The starting design is an 84-residue minibinder that rests against a helix and a neighbouring strand of its target, the beta subunit of an aromatic-ring-hydroxylating dioxygenase from Pseudomonadota. All structures and binding effects here are computed, not measured.

Target sequence: MSARMKAVAKAPADLRVIEQFLYHEARLLDEQRWDEWDALFTDAGVYWAPASPDQANATHNVSLIYENALLRAVRIKRFRHPNAFSLQPRPRTVHAVTNVMLDSMEVNGDCVVTSRFQMIHYRREKQDLFAGTYTHHLRSSPEGYRMALKKAELVNCDAPMESVLVYF

Starting binder sequence: MVEKIVKLVKEAKKEDGTIDSKKLDKLLYEAKEKGMKAESIEYFKGFTDIEYHEAQADILQQLKDKFGLTLDDLVLVLDAFFIR

Backbone model:
Amino acid sequence: MSARMKAVAKAPADLRVIEQFLYHEARLLDEQRWDEWDALFTDAGVYWAPASPDQANATHNVSLIYENALLRAVRIKRFRHPNAFSLQPRPRTVHAVTNVMLDSMEVNGDCVVTSRFQMIHYRREKQDLFAGTYTHHLRSSPEGYRMALKKAELVNCDAPMESVLVYF
Amino acid sequence: MVEKIVKLVKEAKKEDGTIDSKKLDKLLYEAKEKGMKAESIEYFKGFTDIEYHEAQADILQQLKDKFGLTLDDLVLVLDAFFIR
Repeated sequence: MSARMKAVAKAPADLRVIEQFLYHEARLLDEQRWDEWDALFTDAGVYWAPASPDQANATHNVSLIYENALLRAVRIKRFRHPNAFSLQPRPRTVHAVTNVMLDSMEVNGDCVVTSRFQMIHYRREKQDLFAGTYTHHLRSSPEGYRMALKKAELVNCDAPMESVLVYF
Repeated sequence: MVEKIVKLVKEAKKEDGTIDSKKLDKLLYEAKEKGMKAESIEYFKGFTDIEYHEAQADILQQLKDKFGLTLDDLVLVLDAFFIR
């Protein structure tokens, strides 16, 4: 009885810590603090944004993103490239993360978390909304959580989508 | 296709063995004008998305490790050969 009661009380506390981690991540993305965001990944961590199956157009501007540490470093460097005129002006974003669900937790504190996101994206006088589901595989450590996986599944409409100049 | 990328990287080497990033950029631009990106698209035609991204990461990692390309240099390679 006592251990079960502690697990229940710990579960709410663990979820609140997880929520703060996700809100911190969203803040880093909105503030374009790319190096700090990338440091949230484990060494082998992967960022994954699958393309919608309903957008089978081969000329589609949004594609499957599946990035290890090197590919993330290259993409982040590209965001900052001074001669990338097609990347100006930089977008402004707000990532709102909601409906955080702890799907599983291992004894060592490693967990799988799902959530919903909405991102307001403003660039060149156009405001767009992107929305979908996050899946995070989080690894526990004394320094906090790190991401073994961040998956962002978009539920956008069937219209073709331009590349965004940020991470979801 | 990797051999063509390596040839361009070798042509961009300075006398001290490091890579001249401006020369690399010029060589990659010239290769793009000669249809290298279309050739790259055809090379990857049969790959799944995961196979493509893994091959891309492996090629960029080898270029970094073997020739000391900077992240700026890797952006140039990515834009010339791997951006759709």

From binder helix 4, H53 hydrogen-bonds to the backbone of target L64 and lies against target L64 and Y66, while A57 and Q61 meet target L71 and L70, respectively. From helix 5, the binder's own L71, together with L74 and V75, covers target A73, V74, K77 and R78. Binder D72 forms a salt bridge with target K77, and binder D79 with target R78. Every mutation is in the binder, and each mutant is built on and compared with the running best, initially this design.

The first mutant combines L60V and L71F. Binder L60 grazes target L70 and L71, and binder L71 sits against target A73 and K77. The pair is predicted to weaken binding greatly, and no reliable pose emerges. An aromatic ring may be too bulky against the target helix, though the shorter valine could also contribute.

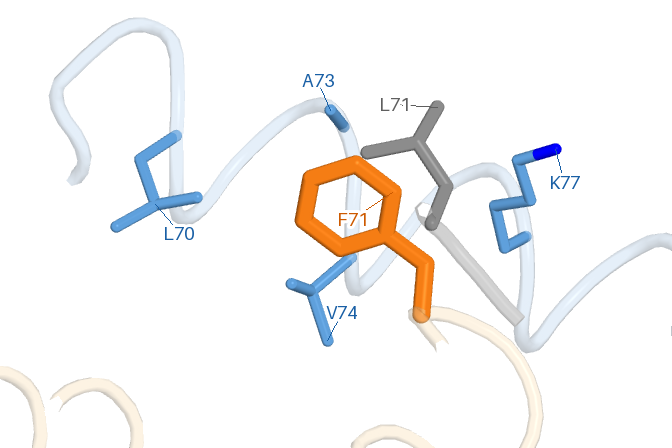
Binder L71F beside target L70, A73, V74 and K77, with the old side chain gray, the new one orange and target residues blue. Here and below, any dashes link polar atoms that lie close in one sampled model; the description keeps to bonds found in a majority of the models.

In the next mutant, I50M changes a residue that brushes target L64, and A57V one that rests on target L71. The modelled interface deteriorates. The binder cannot be placed with confidence, but a plausible reason is that branched valine crowds a space suited to alanine's methyl group.

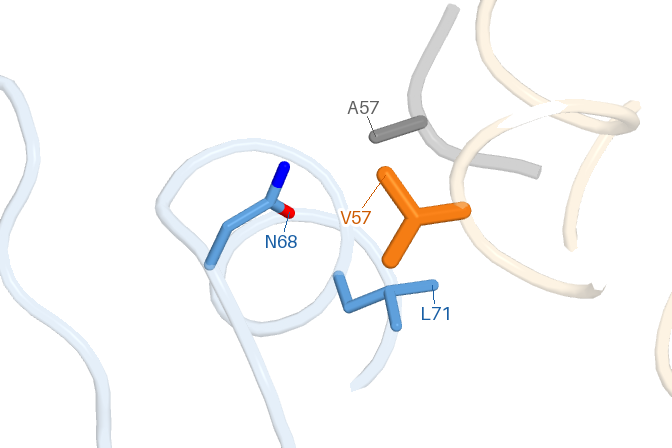
Binder A57V with target N68 and L71.

Q56I replaces a glutamine lying against target L71, while D72A removes the acid paired with target K77. Together they are predicted to strengthen binding, and this mutant becomes the running best. I56 and A72 make only glancing contact with those same partners. With a salt bridge gone and no new packing, the contacts do not explain the gain.

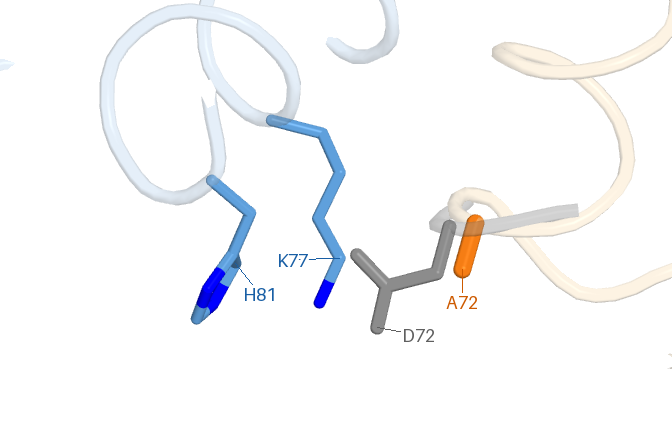
Binder D72A with target K77 and H81.

K7E, I56Q and L71P come together. Binder K7, in helix 1, has no lasting target contact, I56 skims target L71, and binder L71 meets target A73 and K77. The combination is predicted to be severely damaging and gives no dependable pose. Proline is the likeliest cause, since it lacks the backbone NH that a helix uses and also gives up leucine's reach.

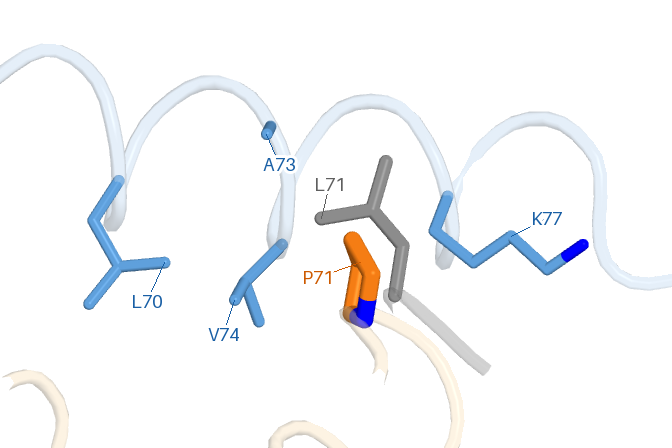
Binder L71P with target L70, A73, V74 and K77.

L71S and D79S put serine in place of the leucine on target A73 and K77 and the aspartate paired with target R78. The modelled interface deteriorates sharply, leaving the pose uncertain. Small, neutral serine can supply neither a broad nonpolar surface nor a charge, so helix 5 may lose both kinds of attachment.

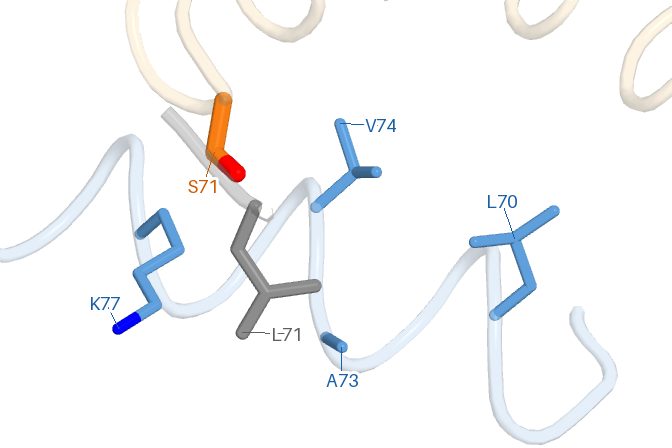
Binder L71S with target L70, A73, V74 and K77.

Another mutant pairs L60T with L71A. In the running best, binder L60 lightly contacts target L70, L71 and V74, and binder L71 still covers target A73 and K77. These mutations are predicted to be strongly deleterious. No trustworthy pose results, but trimming both leucines probably leaves the nonpolar face of the target helix poorly covered.

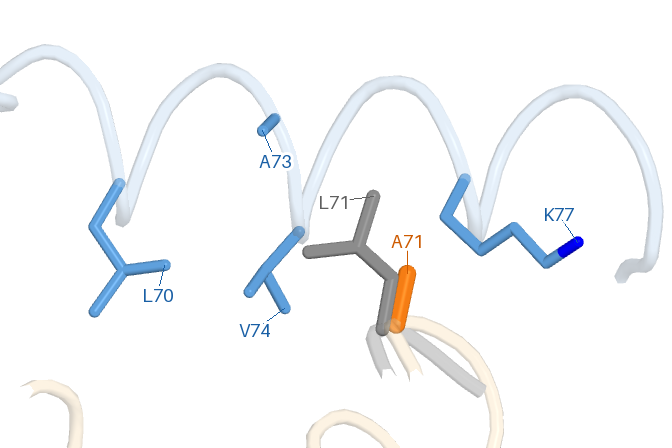
Binder L71A, superimposed on the earlier pose, with target L70, A73, V74 and K77.

E54M and A57Y alter residues that lie against target Y66 and L71, respectively, and R84D alters a terminal residue that now has no steady partner. A large loss of binding is predicted, with no well-defined placement. Tyrosine may simply not fit where alanine sits, although the accompanying charge changes cannot be excluded.

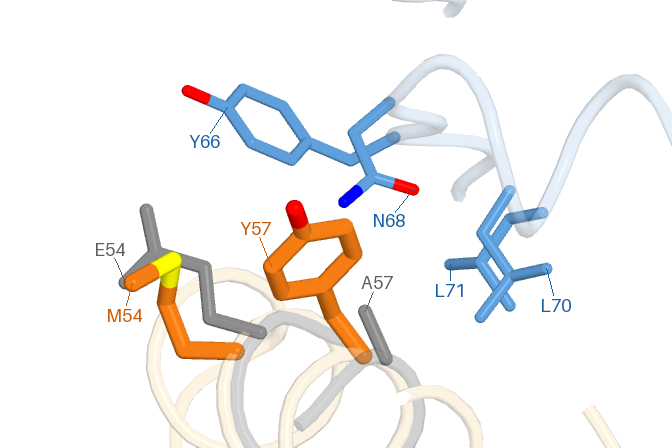
Binder A57Y and E54M, superimposed on the earlier pose, with target Y66, N68, L70 and L71.

Along the target strand, binder D49 contacts target L64 and binder I50 now contacts target Y66. The mutant carrying D49A and I50Y is predicted to weaken binding markedly. Its contacts cannot be read reliably; shrinking one side chain while enlarging its neighbour may spoil the fit to the strand.

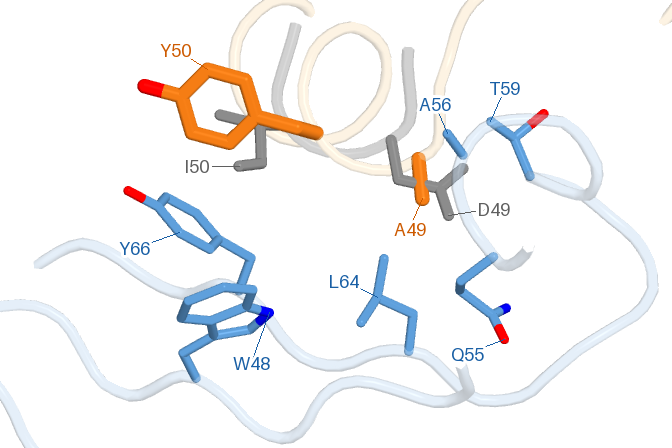
Binder D49A and I50Y with target W48, T59, L64 and Y66 among the surrounding residues.

I50W, Q61Y and D79Q span the interface, replacing residues that touch target Y66, touch target L70 and pair with target R78, in that order. This set is predicted to be highly damaging, and the binder finds no convincing position. The large rings could obstruct helix 4, and glutamine cannot keep the salt bridge, but these effects cannot be separated.

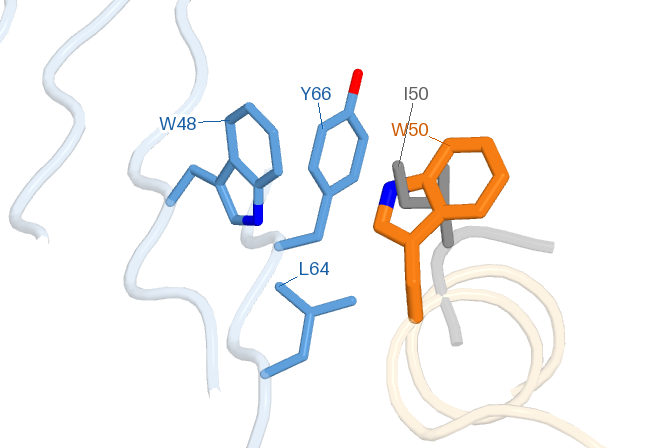
Binder I50W with target W48, L64 and Y66.

A57L and A72V enlarge two alanines, the first seated on target L71 and the second just reaching target K77. The modelled interface deteriorates greatly. Although no pose is secure, the result fits the idea that binder position 57 has little spare room. Valine is also a poorer helix former than alanine.

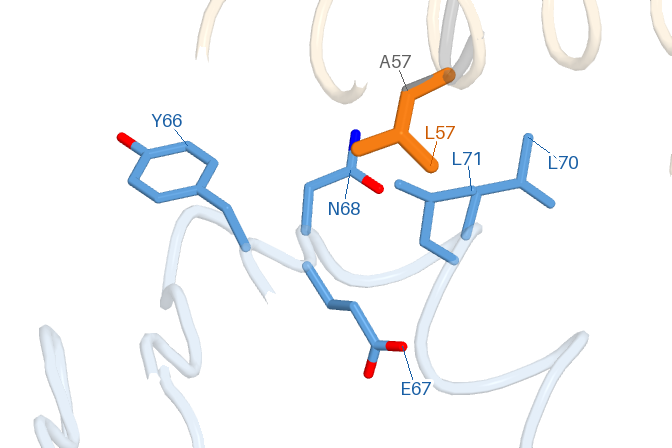
Binder A57L, superimposed on the earlier pose, with target Y66, E67, N68, L70 and L71.

I50K and H53K introduce lysines where binder I50 meets target Y66 and binder H53 holds target L64 and Y66. The pair is predicted to be deleterious. In a shifted pose, K50 has no stable partner, while K53 hydrogen-bonds to the backbone of target Y66 and leans on target L71. Binder Y52 gains contact with target V62, and binder V75 and L76 with target H81, but binder D49 leaves target L64 and binder L74 leaves target V74. Charged lysines seem to suit this largely nonpolar patch less well.

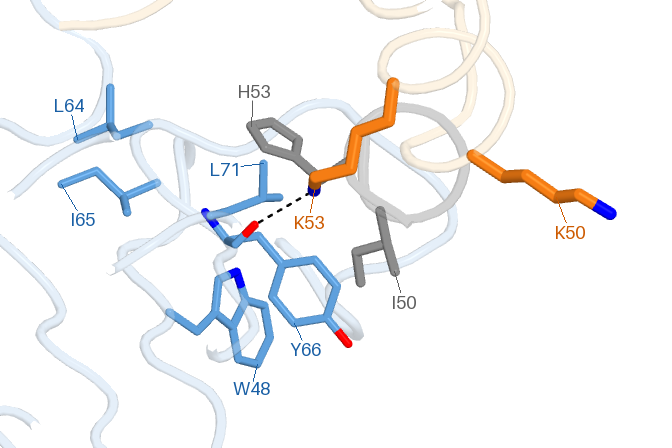
Binder H53K and I50K with target W48, L64, I65, Y66 and L71.

A57Y is next combined with Q61L, at the positions facing target L71 and L70. This mutant is predicted to weaken binding. The binder adopts a different pose in which neither new residue keeps contact with the target, as might happen if tyrosine cannot be accommodated in the original arrangement.

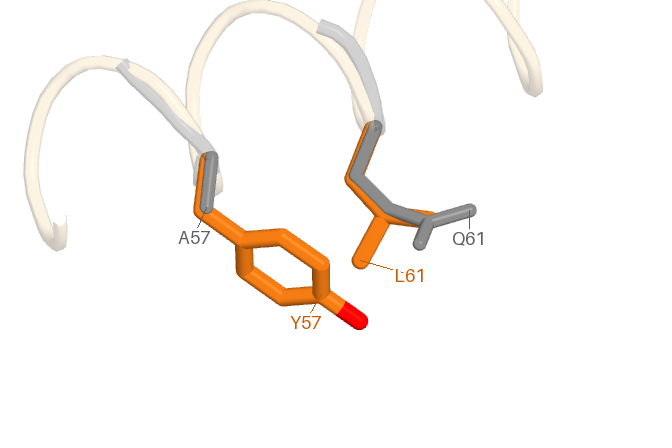
Binder A57Y and Q61L, with the old binder superimposed on the new pose and no target residue near enough to draw.

D49Q, A72D and R84N change a residue on target L64, one that grazes target K77, and the unengaged terminus. The modelled interface improves, making this the running best. The pose shifts, and Q49 hydrogen-bonds to target W48 and the backbone of target A49 and A51 while resting on target P50. Binder D72 regains its salt bridge with target K77, N84 hydrogen-bonds to target R75, and H53 adds contact with target I65. Each mutation brings a polar interaction that may help, so none earns sole credit.

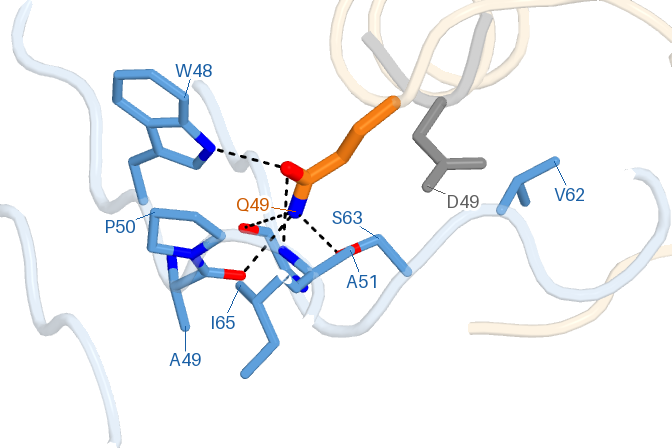
Binder D49Q with target W48, A49, P50, A51, V62, S63 and I65.

Q61K and K64E both lie by target L70, which binder Q61 rests against and binder K64 only brushes. They are predicted to be damaging. The new residues contact that leucine much as before, but binder Q49 loses target P50 and A51, and H53 loses target I65. The rearranged charges may nudge helix 4, though the local contacts offer no clear explanation.

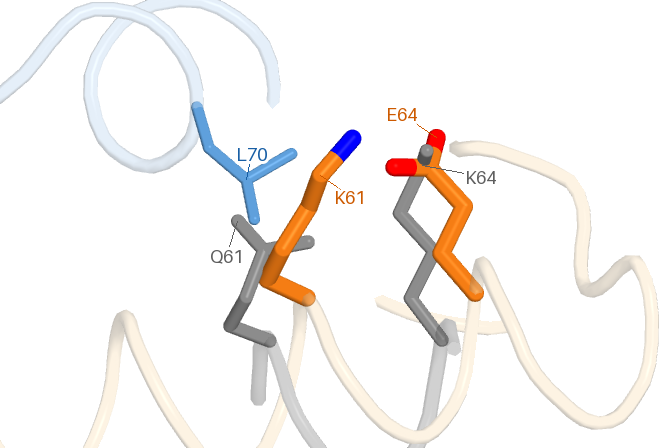
Binder Q61K and K64E with target L70.

A57L returns alongside L74S, changing the alanine on target L71 and the leucine on target V74. Binding is predicted to weaken substantially. The binder shifts so that L57 merely skims target L70 and S74 has no lasting contact. Binder D25 hydrogen-bonds to target S86, Q49 trades target P50 and A51 for target T59 and S63, and I50 loses contact with target W48. Crowding at one position and lost nonpolar packing at the other probably unseat the binder.

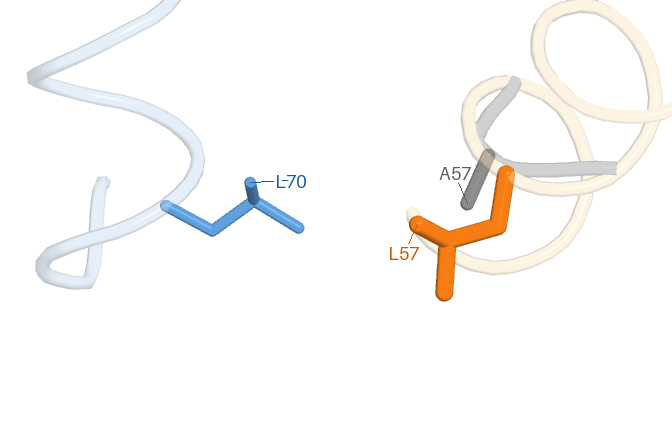
Binder A57L with target L70, the old binder superimposed on the new pose.

F47L changes a loop residue with no steady target contact, and L78Q a helix 5 residue that lightly touches target V74 and R78. The pair is predicted to be beneficial and is carried into the running best. Binder L47 remains unengaged, while Q78 hydrogen-bonds to target R78. An amide plausibly suits that arginine better than leucine does, although F47L may contribute indirectly. Binder Q49 again loses target P50 and A51, and H53 loses target I65, so those contacts appear dispensable.

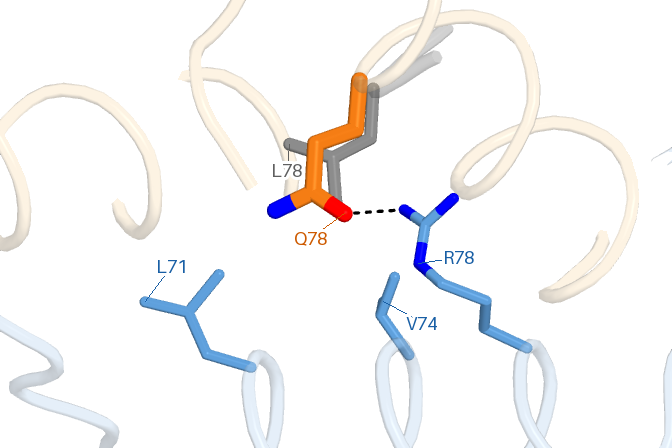
Binder L78Q with target L71, V74 and R78.

I41R, E54M and L74N replace a helix 3 residue without a regular partner, the glutamate on target Y66 and the leucine on target V74. The modelled interface deteriorates severely. In a shifted pose, R41 hydrogen-bonds to the backbone of target A51, C157 and A159 and touches target D158, while binder D25 reaches target A84 and F85. However, M54 and N74 are disengaged, binder Q49 and I50 lose their packing on the strand, and H53 loses its hydrogen bond to target L64. The new contacts apparently cannot replace the central ones.

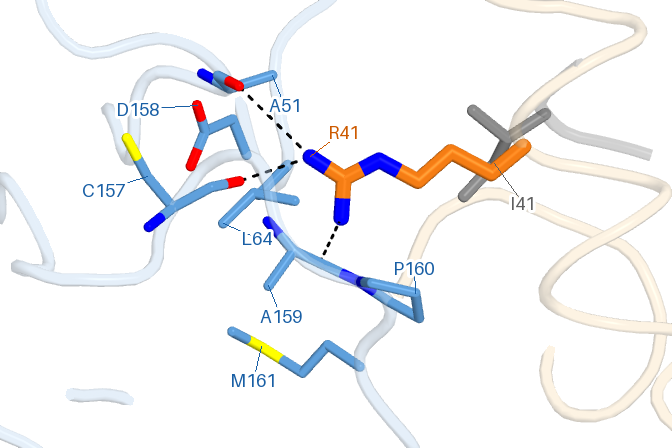
Binder I41R with target A51, L64 and C157 through M161, the old binder superimposed on the new pose.

The best design overall carries F47L, D49Q, Q56I, L78Q and R84N, with D72 restored. Its interface is modelled with confidence, and it is predicted to bind far more strongly than the start.

Final binder sequence: MVEKIVKLVKEAKKEDGTIDSKKLDKLLYEAKEKGMKAESIEYFKGLTQIEYHEAIADILQQLKDKFGLTLDDLVLVQDAFFIN

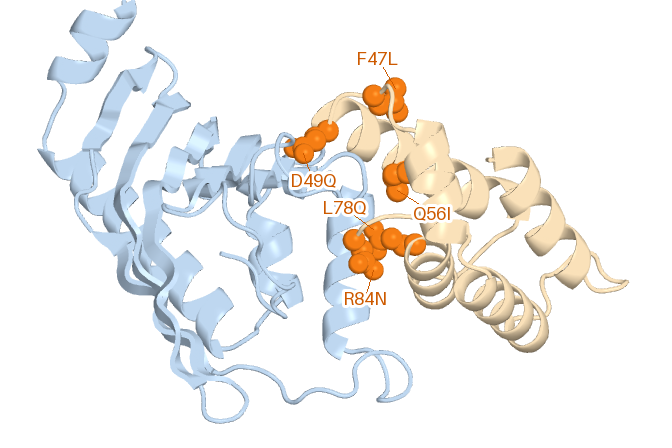
The final complex, with the target pale blue, the binder pale orange and side chains that differ from the start as orange spheres.

Against this target, the predictions favor close nonpolar packing on the target helix: a small alanine at binder 57 facing target L71, leucine at binder 71 on target A73 and K77, and binder L74 and V75 over target V74. Along the strand, they favor binder H53 with its hydrogen bond to the backbone of target L64, supported by Q49 on the same residue, aliphatic I50 on target W48 and Y66, and E54 on target Y66. The target's basic residues suit acids and amides, with binder D72 at target K77, Q78 and D79 at target R78, and N84 by target R75.

The changes to avoid are larger residues at binder 57, replacement of the leucines at binder 71 and 74, and aromatic or positively charged residues at binder 50. Because mutations always come in groups, these preferences are inferences, firmest where different mutants at one position agree.